User: The target is a winged helix-turn-helix domain-containing protein from Vitreoscilla sp.

Target sequence: MEQVCMNSNSNQASTSHTKAILAYMQQGHALTSLDALRLFGCLRLAARIADIKALGYPVHTRKIKVGGKTVAQYSLFSGE

Starting binder sequence: MTLIYRAGHVEIRVEMVRVGKDTIRVRIRVLDKRTGRILEYDVNEPGVRSPYELVPPVDEVVEEIVYTLAREFGLPPGIKLRKRVQ

Predicted structure:
Amino acid sequence: MEQVCMNSNSNQASTSHTKAILAYMQQGHALTSLDALRLFGCLRLAARIADIKALGYPVHTRKIKVGGKTVAQYSLFSGE
Amino acid sequence: MTLIYRAGHVEIRVEMVRVGKDTIRVRIRVLDKRTGRILEYDVNEPGVRSPYELVPPVDEVVEEIVYTLAREFGLPPGIKLRKRVQ
Repeated sequence: MEQVCMNSNSNQASTSHTKAILAYMQQGHALTSLDALRLFGCLRLAARIADIKALGYPVHTRKIKVGGKTVAQYSLFSGE
Repeated sequence: MTLIYRAGHVEIRVEMVRVGKDTIRVRIRVLDKRTGRILEYDVNEPGVRSPYELVPPVDEVVEEIVYTLAREFGLPPGIKLRKRVQ
């Protein structure tokens, strides 16, 4: 691992996840927690979505039931 | 701590270990008993003081992922996985 130590690796990972997830949604994609885990190594998608909302992006949440659990799917409101 | 979820041909193991003050390491292993295929994830999740006391709770996030994986491995959407804490 050849990483320059700037801040905590945890903080850098969270910021990196937020940027990657936002870019993915800006391409018109929706994602669930599994998508975030698989694509970005991010377990807590909802926390990253909260960060994205705080940046001012309008996030749409769709709820899907899977085996008695509610699964959230997130995307950006395109508006139009 | 280890959680084991089972139904049909699918077993999903979730291992959670504290790493430092507010980070957990989460390992998820899916076994397809029909084919012997194994799928693994291993991540560090920051901002977690306890796997049981977060908003959203880590348990709920883990189960969301577990059920989505179960669907991808061919279990029907109405299936309920048996959960065991080890």

Advisor: All structures and outcomes here are computed by a model, so they are plausible but untested by experiment.

User: Taking the starting binder as the template, is it correct that the L54K mutant outperforms it in predicted binding?

Advisor: No, predicted performance is on par, so the template stays. Leu54, in the binder's helix, only grazes the target's Arg44, and lysine finds no lasting contact. Elsewhere, the binder's Arg71 gains contact with the target's Gly67, while its Glu64 loses a hydrogen bond and its Tyr67 loses packing.

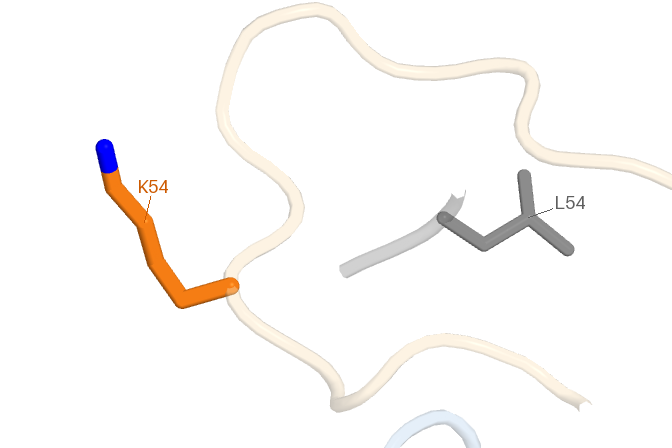
L54K with the old binder overlaid on the new pose, the old side chain gray and the new one orange; target residues would be blue, but none is near enough to draw. Only one of the repeated predictions is pictured each time, with dashes for its possible hydrogen bonds; only those that persist from model to model count as bonds in the text.

User: Does E64Y improve binding to the target?

Advisor: No, it is predicted to make binding worse. From the binder's helix, Glu64 hydrogen-bonds to the target's Ser33 and the backbone of Ala72, and rests against Val71. With tyrosine, the model cannot place the binder reliably. A bulky, rigid ring may fit poorly where a slender, flexible chain sat.

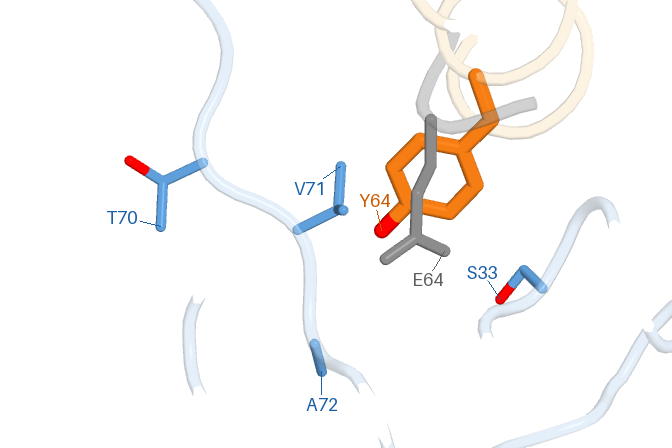
E64Y beside the target's Ser33, Thr70, Val71 and Ala72.

User: How would binding shift if the binder took on L54Y?

Advisor: It would likely weaken. Like lysine, tyrosine makes no stable contact here, but this time the binder shifts on the target. Its Glu53, Val55 and Val58 find new packing, while Gly47 loses its backbone hydrogen bond to the target's Arg44 and Glu63 loses its salt bridge to the target's Lys69. The ring may favor a poorer docking position.

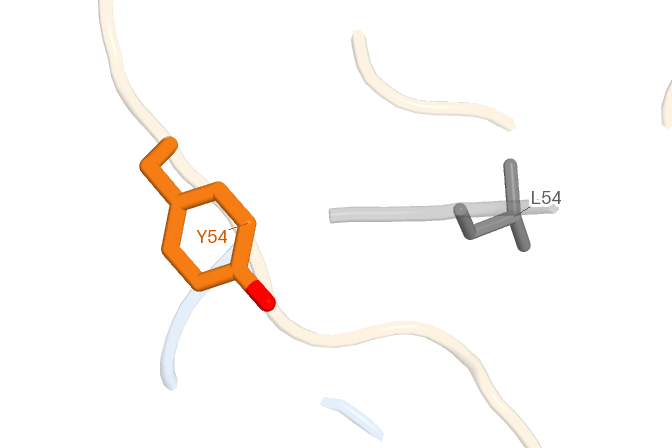
L54Y with the old binder overlaid on the new pose and no target residue in range.

User: Is the V26S mutant expected to beat the template?

Advisor: No, it is predicted to underperform badly. Val26, in the binder's third strand, only brushes the target's Leu43, yet serine leaves no trustworthy pose. So light a contact hardly explains the loss. Valine suits strands and packs well, so it may support the binder's own fold.

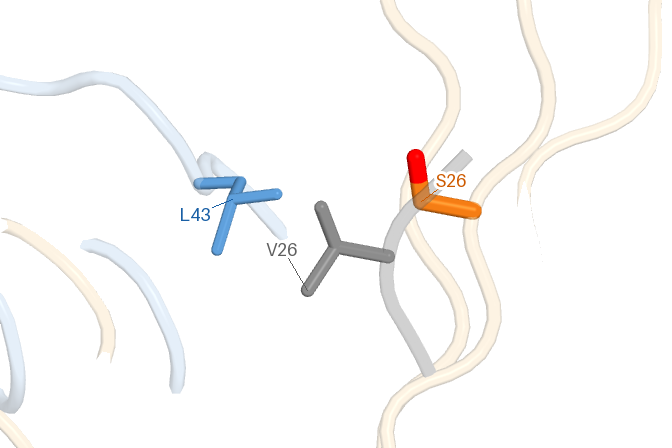
V26S near the target's Leu43.

User: Does V55E help binding?

Advisor: No, it is roughly neutral in the prediction. Val55, in the binder's helix, lies just within reach of the target's Arg44. Glutamate could in principle pair with that arginine, but it forms no persistent contact.

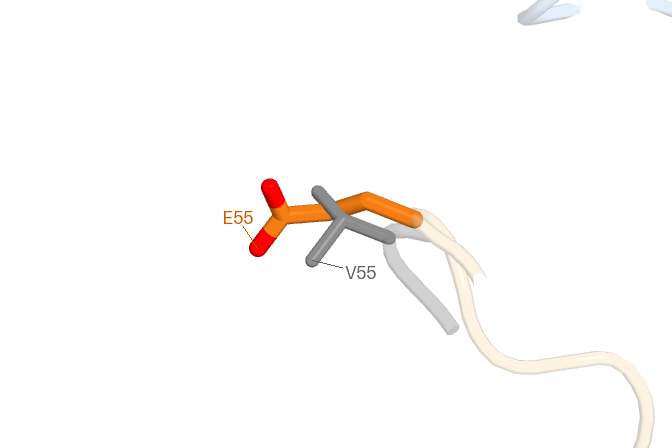
V55E, with no target residue close enough to show.

User: What would G78I do to binding?

Advisor: It would probably not shift. Gly78, in a binder loop, skims the target's Gly67, and isoleucine gains no hold there. The binder's Val43 picks up packing on the target's Leu43, while Glu45, Glu63 and Glu64 each give up some contact, with no clear net effect.

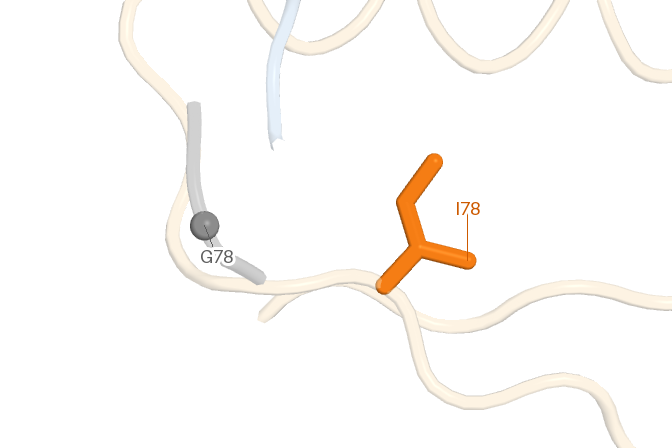
G78I with the old binder overlaid on the new pose and no target residue nearby.

User: Would it be correct to rank the R49H mutant above the template?

Advisor: No, the two are predicted to bind about equally. Neither arginine nor histidine at this binder loop position engages the target consistently. A hydrogen bond appears between the binder's Asp22 and the target's Ser10, without an evident benefit.

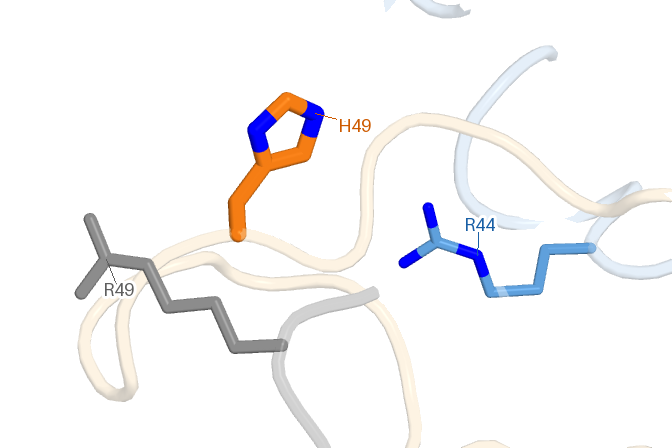
R49H near the target's Arg44, with the old binder overlaid on the new pose.

User: Does E63W improve binding?

Advisor: Yes, the predicted gain is large, and this mutant becomes the template. Glu63, in the binder's helix, packs against the target's Lys69 and forms a salt bridge with it. Tryptophan gives up the charge pair but keeps the packing. Its broad ring may cover lysine's hydrocarbon stem better, and exposed salt bridges are often worth little. The binder's Pro46, Leu54 and Glu64 also gain packing on the target's Ser14, Leu43 and Lys69, respectively.

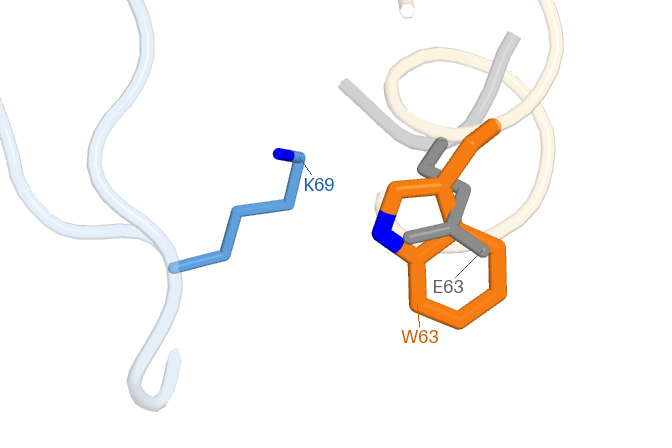
E63W beside the target's Lys69.

User: How would binding respond if the template took on P57N?

Advisor: It would probably strengthen, and the change joins E63W in the template. Pro57, in the binder's helix, has no regular contact, and asparagine only lightly touches the target's Leu43 and Arg44. The benefit may be indirect, since replacing proline restores a backbone amide hydrogen and can relax a helix.

Around it, the binder's Val43 gains packing on the target's Leu43, Glu45 trades a hydrogen bond to Arg44's backbone for a salt bridge with its side chain, and Glu64 hydrogen-bonds to the target's Thr32. The packing just acquired by Leu54 and Glu64 disappears.

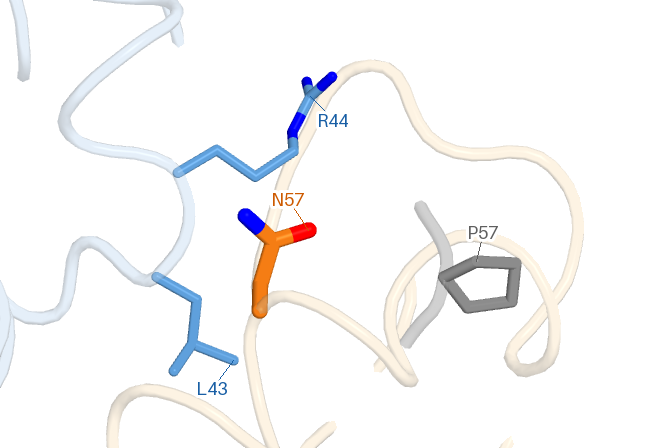
P57N near the target's Leu43 and Arg44, with the old binder overlaid on the new pose.

User: Is it correct that the P46S mutant outperforms this template?

Advisor: No, it is predicted to underperform. Pro46, in the binder's fourth strand, nestles against the target's Ser10, Ala13, Ser14 and His17, and its backbone hydrogen-bonds to the target's Arg44. Serine keeps the hydrogen bond but loses the packing, which suggests that the ring's shape and stiffness matter.

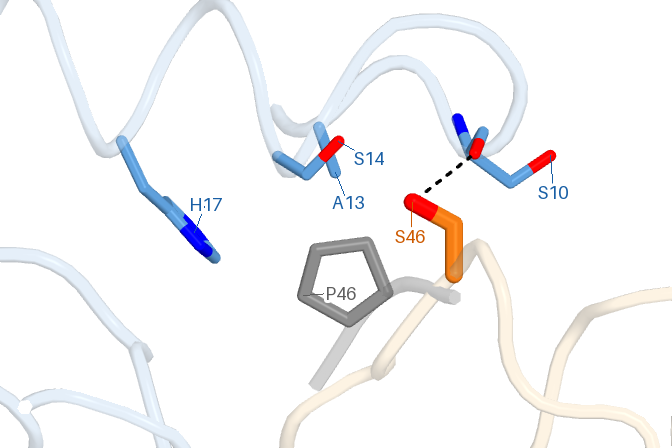
P46S with the target's Ser10, Ala13, Ser14 and His17.

User: Does D22N make the binder any better?

Advisor: No, the predicted effect is about neutral. Aspartate and asparagine in this binder loop both make only glancing contact with the target's Ser10, so the charge seems unimportant. The binder's Glu45 regains its hydrogen bond to the backbone of the target's Arg44, but the template is kept.

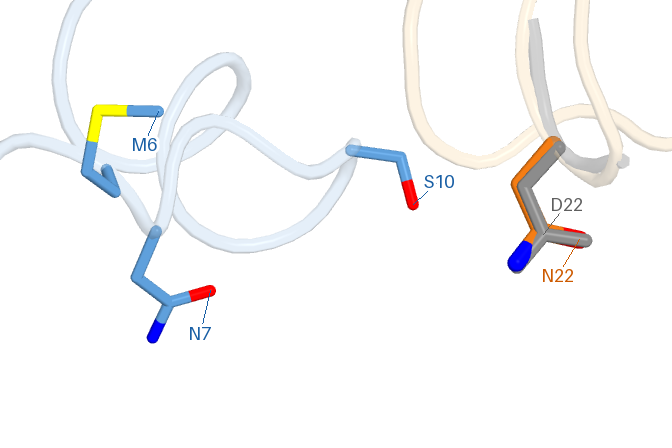
D22N near the target's Met6, Asn7 and Ser10.

User: How would binding shift with Y67M?

Advisor: It would probably stay level. Tyr67, in the binder's helix, lies against the target's Val66. Methionine preserves that contact and also reaches the target's Gly67, so nonpolar packing seems sufficient without an aromatic ring.

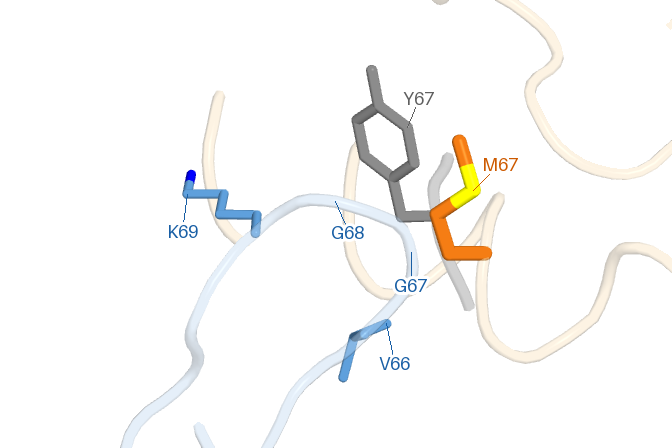
Y67M alongside the target's Val66, Gly67, Gly68 and Lys69.

User: Can the Y41F mutant be said to outperform the template?

Advisor: No, its predicted binding is comparable. In the binder's fourth strand, either ring packs against the target's Leu37 and Arg38. Tyr41 hydrogen-bonds to Arg38 in the starting design but not in the current template, so removing its hydroxyl apparently costs little.

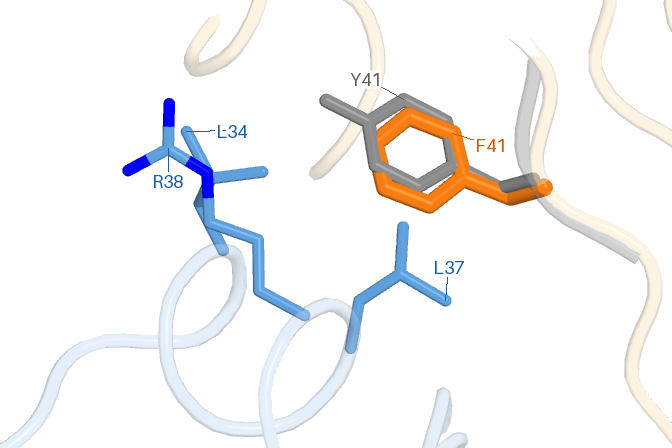
Y41F with the target's Leu34, Leu37 and Arg38.

User: Does P46H improve binding?

Advisor: No, it is predicted to make binding far worse. Proline fits against the target's Ser10, Ala13, Ser14 and His17 while its backbone bonds to Arg44, whereas histidine yields no dependable pose. The larger side chain may crowd this spot and, like serine, it lacks proline's backbone constraint.

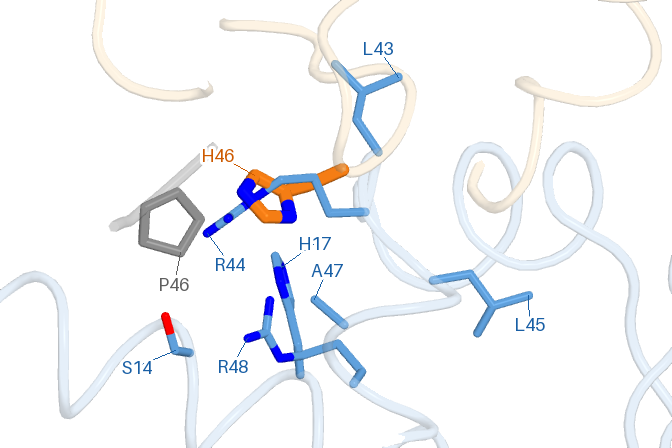
P46H overlaid on the earlier design's pose, with the target's Ser14, His17, Leu43, Arg44, Leu45, Ala47 and Arg48.

User: And how would binding shift with P46A?

Advisor: It would likely weaken sharply. The model again finds no convincing placement, so proline's packing and hydrogen bond have no clear replacement. Alanine is small, so crowding cannot be the common cause; all three substitutions point to proline's particular shape and rigidity. The contacts do not explain why serine fares less badly.

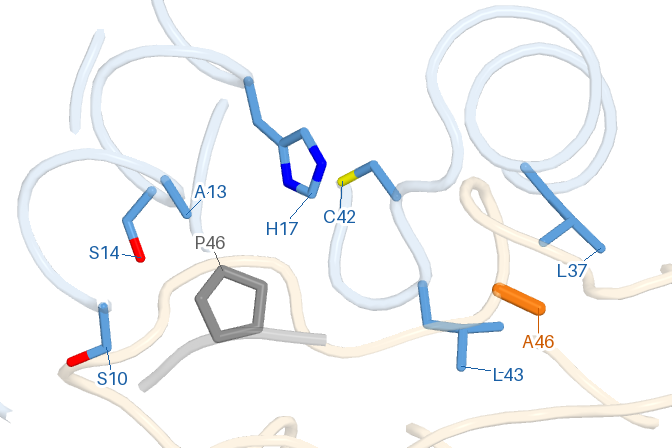
P46A overlaid on the earlier design's pose, with the target's Ser10, Ala13, Ser14, His17, Leu37, Cys42 and Leu43.

User: Is it correct that the E64M mutant outperforms the template?

Advisor: Yes, it is predicted to bind better and becomes the template. By this stage, the binder's Glu64 hydrogen-bonds to the target's Thr32 and the backbone of Leu34, and packs on Leu34. Methionine exchanges those bonds for wider packing across Thr32, Leu34, Val66 and Val71. This largely nonpolar patch seems to suit a flexible, greasy chain, whereas tyrosine, tried on the starting design, may be too rigid.

Hydrogen bonds also form from the binder's Glu60 to the target's Ser33, and from its Asn57 and Glu45 to the backbones of the target's Leu43 and Arg44, respectively.

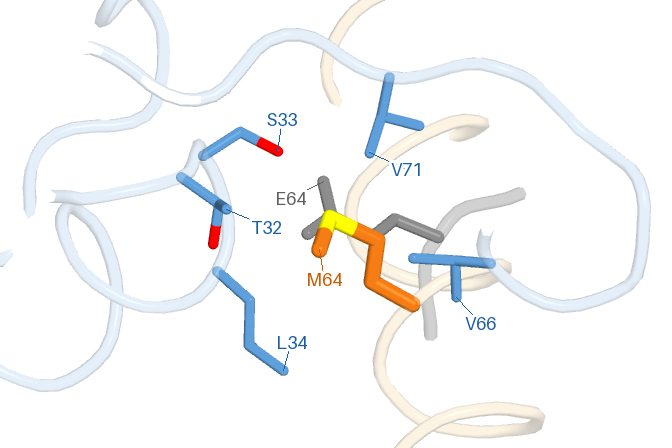
E64M among the target's Thr32, Ser33, Leu34, Val66 and Val71.

User: Which design is best overall?

Advisor: The one carrying P57N, E63W and E64M. It is predicted to bind far better than the starting design, with a confidently modelled interface.

Final binder sequence: MTLIYRAGHVEIRVEMVRVGKDTIRVRIRVLDKRTGRILEYDVNEPGVRSPYELVPNVDEVVWMIVYTLAREFGLPPGIKLRKRVQ

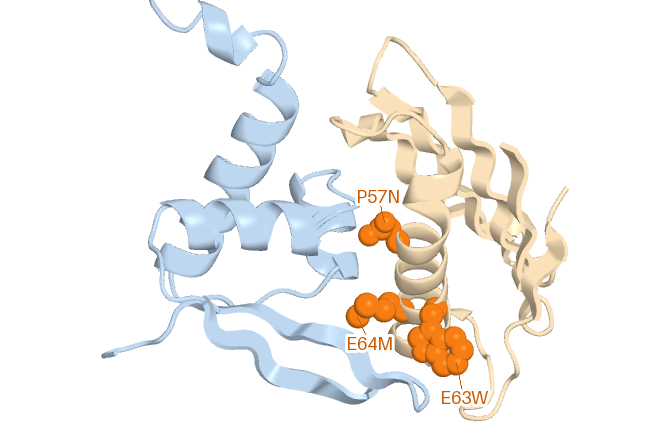
The whole final complex, with the target pale blue, the binder pale orange and the side chains that differ from the start as orange spheres.

User: What does this target want from a binder?

Advisor: The predictions favor a strand and loop that grip the target's Leu43 and Arg44. The binder's Glu45 supplies hydrogen bonds to their backbones and a salt bridge to Arg44, which also bonds to the backbones of Pro46 and Gly47. Position 46 favors proline, packed against the target's Ala13, Ser14 and His17. Either tyrosine or phenylalanine at binder position 41 covers the target's Leu37 and Arg38, and the binder's valines at 26, 43 and 61 surround the target's Leu43.

Along the binder's helix, the predictions favor tryptophan at 63 against the target's Val66, Gly67 and Lys69, flexible methionine at 64 between the target's Leu34, Val66 and Val71, and tyrosine or methionine at 67. The polar Asn57 and Glu60 add hydrogen bonds.

They disfavor replacing the binder's Pro46, putting serine at 26, or putting tyrosine at 54 or 64. The changes tried at the peripheral binder positions 22, 49, 55 and 78 offer no predicted gain.